Nanobody changes against a Prochlorococcus annexin

Target, annexin from Prochlorococcus (possibly a single domain): MKEMHNENNIMTSSAKKYNHYQNSSNKYSEFDKRKLRGKMNNLFNGSAEDKLKALNLAEELADKSTLPILRRGLKDMDPEIVELSASLIGKFK

Starting nanobody, numbered sequentially along the chain: EVQLVESGGGLVQAGGSLGLSCSASGLTISAYVMGWYRQAPGKQREFVARIGLLGSTDYADTVKGRFTISRDNAKNTVYLQMNSLKPEDTAVYYCSSGYADRPHYWGQGTLVTVSS

The predicted pose of the binder on its target:
Amino acid sequence: MKEMHNENNIMTSSAKKYNHYQNSSNKYSEFDKRKLRGKMNNLFNGSAEDKLKALNLAEELADKSTLPILRRGLKDMDPEIVELSASLIGKFK
Amino acid sequence: EVQLVESGGGLVQAGGSLGLSCSASGLTISAYVMGWYRQAPGKQREFVARIGLLGSTDYADTVKGRFTISRDNAKNTVYLQMNSLKPEDTAVYYCSSGYADRPHYWGQGTLVTVSS
């Protein structure tokens, strides 16, 4: 069964003057990114639920510095973790 | 057993407001991207809103500025506040939980009818 997702209107207004200065790349400081990556690594030592939380955080952070964590997920014994990790890596093409 | 239970649907006049809730059991929502989807009669289910673990939100263009998704991890509950409702918002609304942009679990849905 294939999921049909309506992606045609998820394009948010990227031209809004108020948001140019405060876009996603400035949402997290380098200190915050480092702290979040540390949390993600610790979560990967835990349960399957912990690993999923780490992967969801990595997606939300949307930063190439999470690639090492995603590559760690590719080596997981749980097929769901592997598949999700691969999907997230693909988004950095 | 994972269950997502929506509530708050009903009949509302155009221009009105309605708040939906989604209570989760069998999973801890703090580990998931939570979302709302809707399906109008004769149409495909469409994305409405989602909220990430860090509180970032994303909305369909058709609801942006009118709908607000929020989460309360302590209550294991997700909310959708719908303002300035239009007849076109009439649909069954589904709560979802998933990973990134991939819904995995679904609720049964709650009907919202907006009359003119």

All structures and outcomes here are computed predictions, and real binding may differ.

Trial 1. What does L54D, in the binder's CDR2, do?

Prediction: It is expected to hurt greatly. Leu54 nestles against the target's Tyr28, Leu36, Leu57 and Glu60, whereas the aspartate variant cannot be placed reliably. A negative charge probably suits neither this largely hydrophobic pocket nor the neighbouring glutamate.

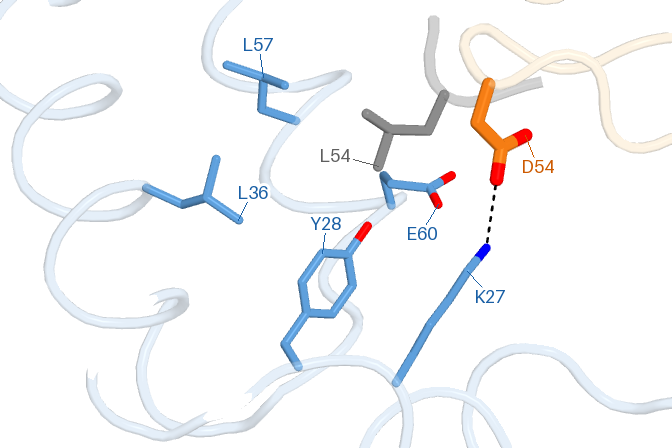
L54D near target Lys27, Tyr28, Leu36, Leu57 and Glu60, with the old side chain gray, the new one orange and target residues blue. The close-ups each come from a single predicted structure, whose polar contacts are dashed; the text counts only contacts that most of the models share.

Trial 2. How does G98P, in CDR3, fare?

Prediction: This change should hurt badly. Gly98 only grazes the target's Asn56, yet proline leaves the binding arrangement uncertain. The loop may need glycine's flexibility or its backbone NH, and proline has neither.

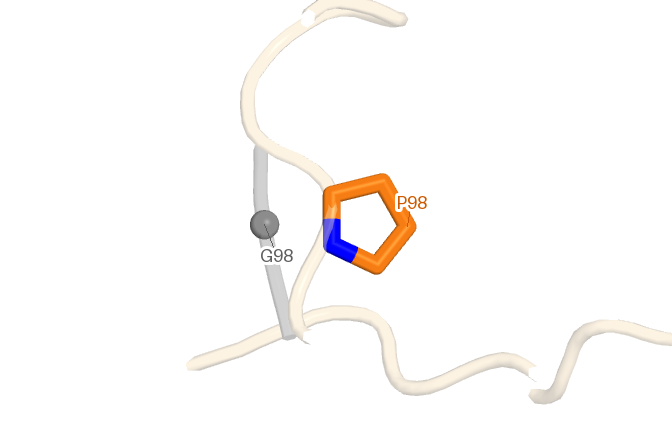
G98P laid onto the earlier pose, with no target residue close enough to draw.

Trial 3. What follows from Y99W in CDR3?

Prediction: Little difference is expected, so the incumbent, the best design so far, stays. The binder shifts, and tryptophan covers the target's Leu52, Glu80 and Leu84 as tyrosine does, but without the hydrogen bond to Glu80. That bond appears dispensable.

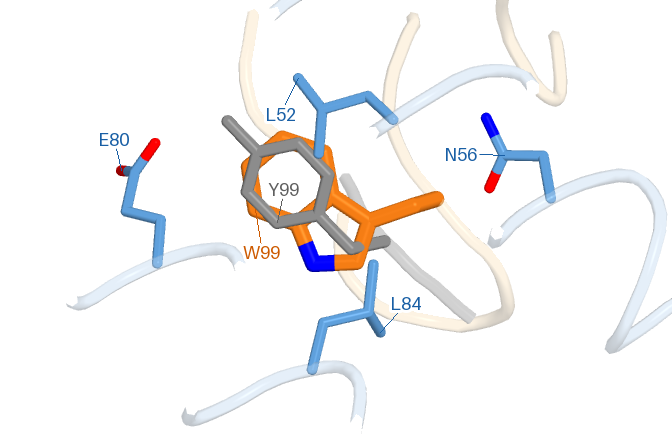
Y99W with target Leu52, Asn56, Glu80 and Leu84.

Trial 4. What is the effect of R102K in CDR3?

Prediction: It should be about neutral. Lysine gives up arginine's packing against the target's Glu83 and Leu84 but keeps the salt bridge to Glu83, suggesting that either long, positive side chain serves.

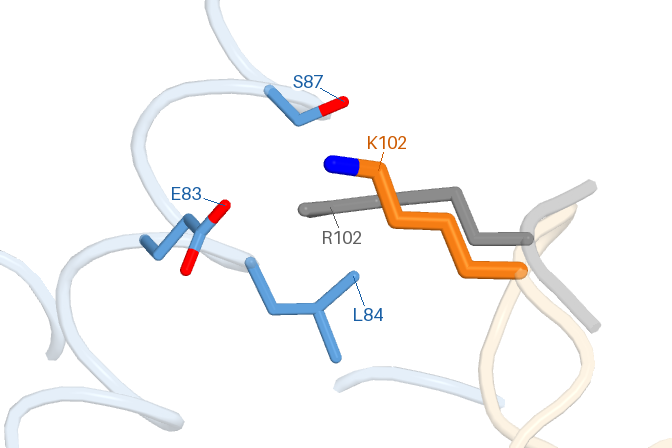
R102K with target Glu83, Leu84 and Ser87.

Trial 5. How does L53A, in CDR2, compare?

Prediction: It is expected to help, and the variant becomes the incumbent. Alanine sheds leucine's contacts with the target's Lys53, Asn56 and Leu57 while keeping the backbone hydrogen bond to Glu60. The binder moves, so less bulk may let it settle more comfortably.

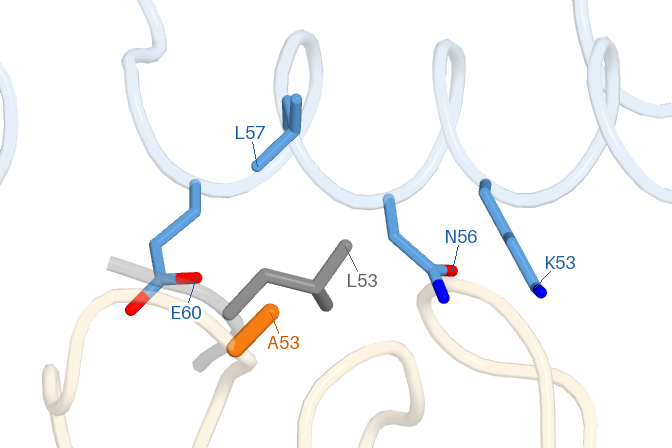
L53A with target Lys53, Asn56, Leu57 and Glu60.

Trial 6. What happens with D101N in CDR3?

Prediction: The change is expected to hurt. Asp101 forms a salt bridge with the target's Lys91, while asparagine, in a shifted pose, only brushes Leu84 and Ser87. Losing the charge pair is the likely cost.

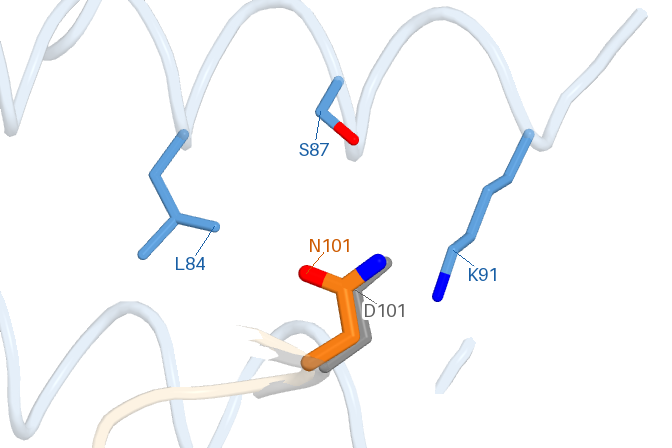
D101N with target Leu84, Ser87 and Lys91.

Trial 7. What does R102Y do in CDR3?

Prediction: Tyrosine should hurt. It hardly reaches the target's Glu83 and Leu84, and arginine's salt bridge is gone. The binder also shifts, bringing its Asp101 near the target's Glu59, where like charges presumably repel.

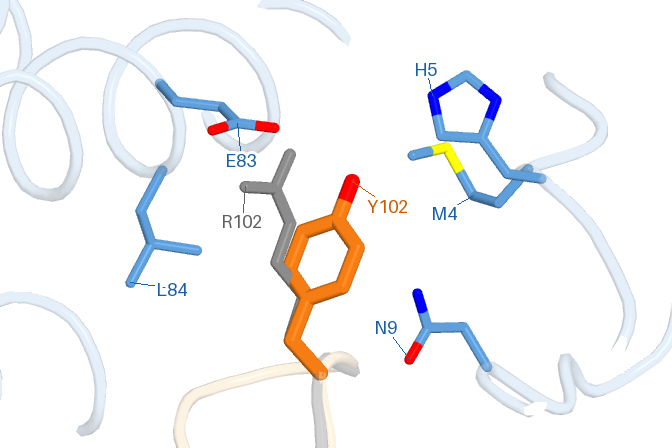
R102Y with target Met4, His5, Asn9, Glu83 and Leu84, the old binder laid onto the new pose.

Trial 8. How does V33R, in CDR1, fare?

Prediction: Expect it to hurt. Valine rests against the target's Asn56, and arginine instead pairs with Glu59. As the pose adjusts, the binder's Arg50 loses its own bridge to Glu59, Tyr99 leaves Asn56 and Ala100 leaves Glu59. The new bridge seems merely to replace an old one, at a cost in packing.

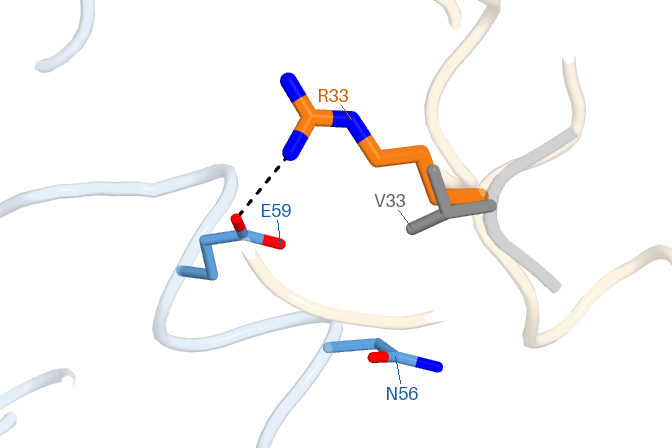
V33R with target Asn56 and Glu59.

Trial 9. What comes of G52R in CDR2?

Prediction: This is expected to help greatly, giving a new incumbent. Glycine scarcely meets the target's Glu60, whereas arginine lies along His20, Glu59 and Glu60 and forms a salt bridge with Glu59. The binder shifts and its Arg50 again loses that partner, but here added packing against an acidic patch probably more than compensates.

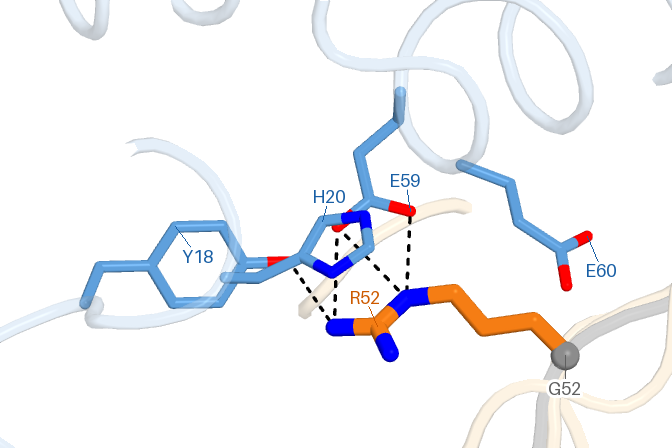
G52R with target Tyr18, His20, Glu59 and Glu60, the old binder laid onto the new pose.

Trial 10. What is the effect of A31Q in CDR1?

Prediction: It should neither help nor hurt appreciably, and alanine stays. Both residues touch the target's Lys53 and hydrogen-bond to Asn56 through the backbone. Glutamine adds a hydrogen bond to Lys53, perhaps worth little because water competes for such groups.

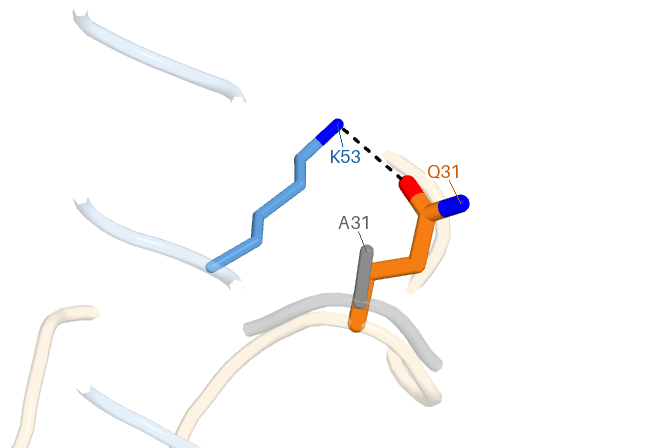
A31Q with target Lys53.

Trial 11. How does D58Y, in CDR2, compare?

Prediction: It is expected to hurt. Aspartate skims the target's His20, and tyrosine finds no lasting partner. In the shifted pose the binder's Val33 gains contact with Asn56, but Arg52 leaves His20 and Asp101 loses its bridge to Lys91. The harm seems indirect.

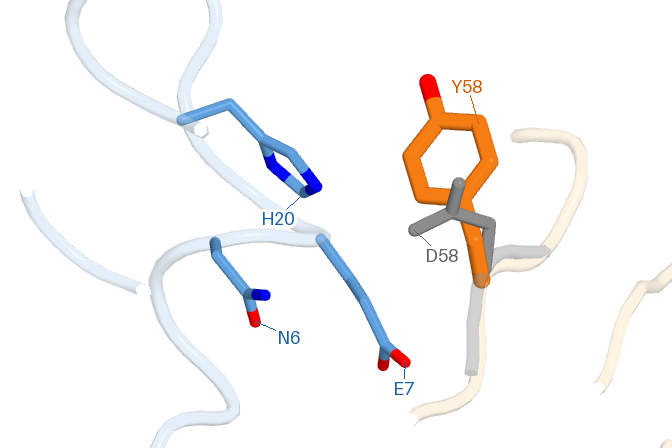
D58Y with target Asn6, Glu7 and His20, the old binder laid onto the new pose.

Trial 12. What follows from H104R in CDR3?

Prediction: The outcome is essentially unchanged, so histidine is kept. Arginine turns a glancing contact with the target's Glu80 into a salt bridge. The contacts do not explain why this brings no gain.

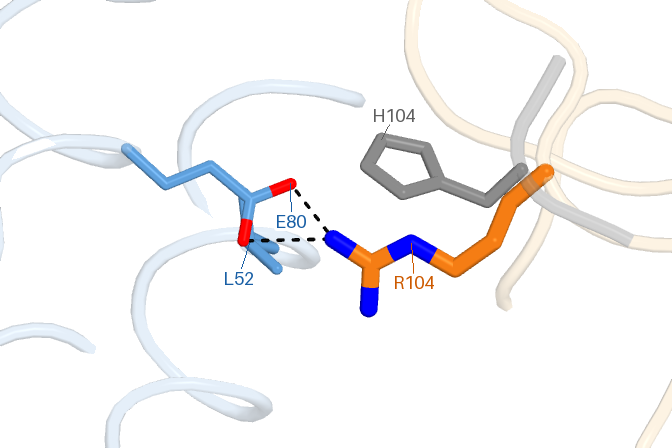
H104R with target Leu52 and Glu80.

Trial 13. What does Y99L do in CDR3?

Prediction: Leucine is expected to hurt severely. It meets the target's Leu52 and Asn56, as tyrosine now does, but the binder moves. Although its Ala100 gains Leu84, Arg52 loses His20 and Glu59, salt bridge included, and Asp101 approaches the like-charged Glu59. An aromatic ring may be needed to hold the binder in position.

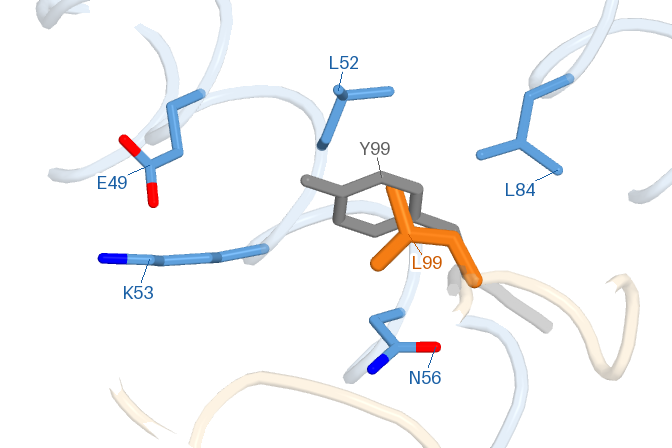
Y99L with target Glu49, Leu52, Lys53, Asn56 and Leu84.

Trial 14. What happens with Y99F in CDR3?

Prediction: Phenylalanine should help, and this design takes over as incumbent. The ring keeps the target's Leu52 and Asn56 and adds Glu49 and Lys53, while the binder's Ala100 gains Leu84. The shift costs Arg52 its contact with His20, and Asp101 and Arg102 their salt bridges. Dropping the hydroxyl plausibly lets the ring seat well enough to outweigh these losses.

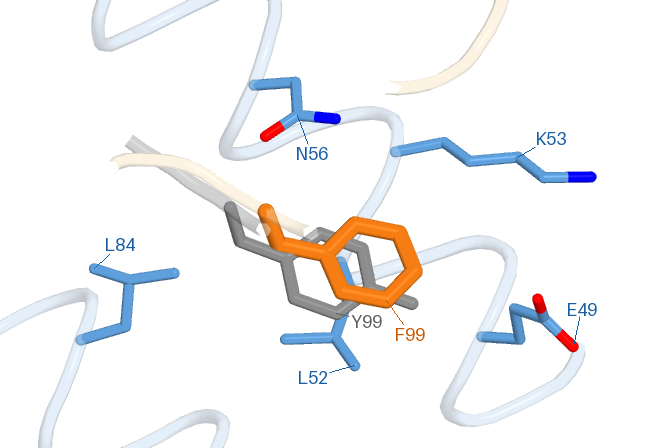
Y99F with target Glu49, Leu52, Lys53, Asn56 and Leu84.

Trial 15. How does S56K, in CDR2, fare?

Prediction: It is expected to hurt a great deal. Lysine retains serine's packing and backbone hydrogen bond with the target's Glu60 but loses the side-chain hydrogen bond, and the binder's Asp101 ends up near the target's Glu59. A short, well-placed hydroxyl apparently suits Glu60 better than a long, opposite charge.

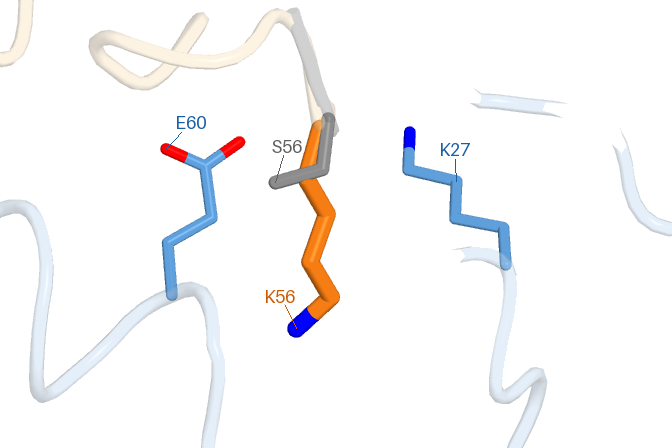
S56K with target Lys27 and Glu60, the old binder laid onto the new pose.

Trial 16. What comes of Y32A in CDR1?

Prediction: Alanine should hurt heavily. Tyr32 hydrogen-bonds to the target's Glu49 and leans on Glu49 and Lys53, while alanine just grazes Asn56. The binder shifts, with Phe99 losing Lys53 and Ala100 losing Leu84, though Val33 gains Asn56 and Arg102 regains its bridge to Glu83. The tyrosine probably both grips the target and steadies CDR3.

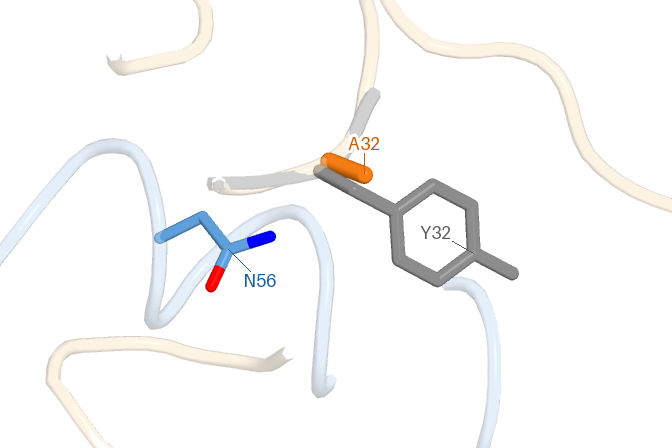
Y32A with target Asn56, the old binder laid onto the new pose.

Trial 17. What is the effect of R102T in CDR3?

Prediction: The change is expected to hurt. Arginine now rests on the target's Leu84, whereas threonine makes no persistent contact, and the shifted binder brings Asp101 near the target's Glu59. As with tyrosine here, removing the long, positive side chain may leave that repulsion unchecked.

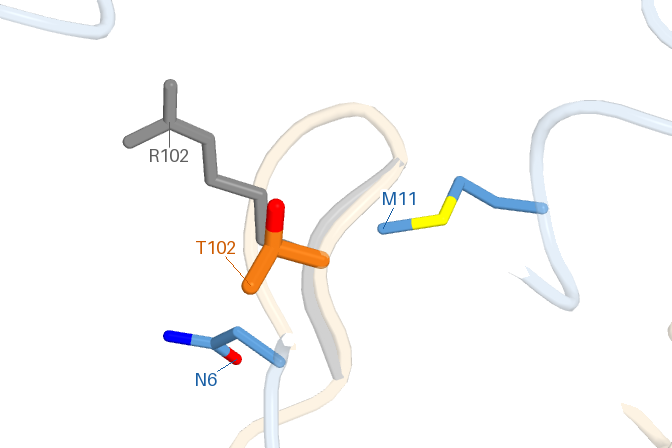
R102T with target Asn6 and Met11, the old binder laid onto the new pose.

The best design overall carries L53A, G52R and Y99F. It is predicted to be much better than the start, with a confidently modelled interface.

Final sequence: EVQLVESGGGLVQAGGSLGLSCSASGLTISAYVMGWYRQAPGKQREFVARIRALGSTDYADTVKGRFTISRDNAKNTVYLQMNSLKPEDTAVYYCSSGFADRPHYWGQGTLVTVSS

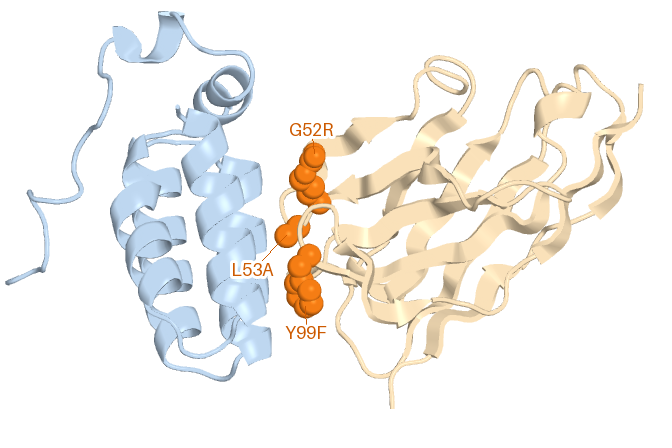
The final complex, with the target pale blue, the binder pale orange and side chains that differ from the start as orange spheres.

The predictions favor a CDR2 that cradles the target's Glu60 with backbone hydrogen bonds from binder positions 53 to 56. Within that loop they favor arginine at 52 to pair with the target's Glu59, a small residue at 53, leucine at 54 for the pocket of Tyr28, Leu36 and Leu57, and serine's hydroxyl at 56.

Along the target's helix from Glu49 to Asn56, they favor aromatic rings: tyrosine at binder position 32 and an aromatic residue at 99, best of all phenylalanine. The backbones of the binder's Ala31, Gly98 and Ala100 hydrogen-bond to Asn56, and position 102 is best kept long and positive near the target's Glu83 and Leu84.

In the binder, they disfavor aspartate at 54, proline at 98, arginine at 33, lysine at 56, tyrosine at 58, asparagine at 101 and loss of either ring, along with poses that bring Asp101 toward the target's Glu59. Extra polar contacts from binder positions 31 and 104 are expected to add little.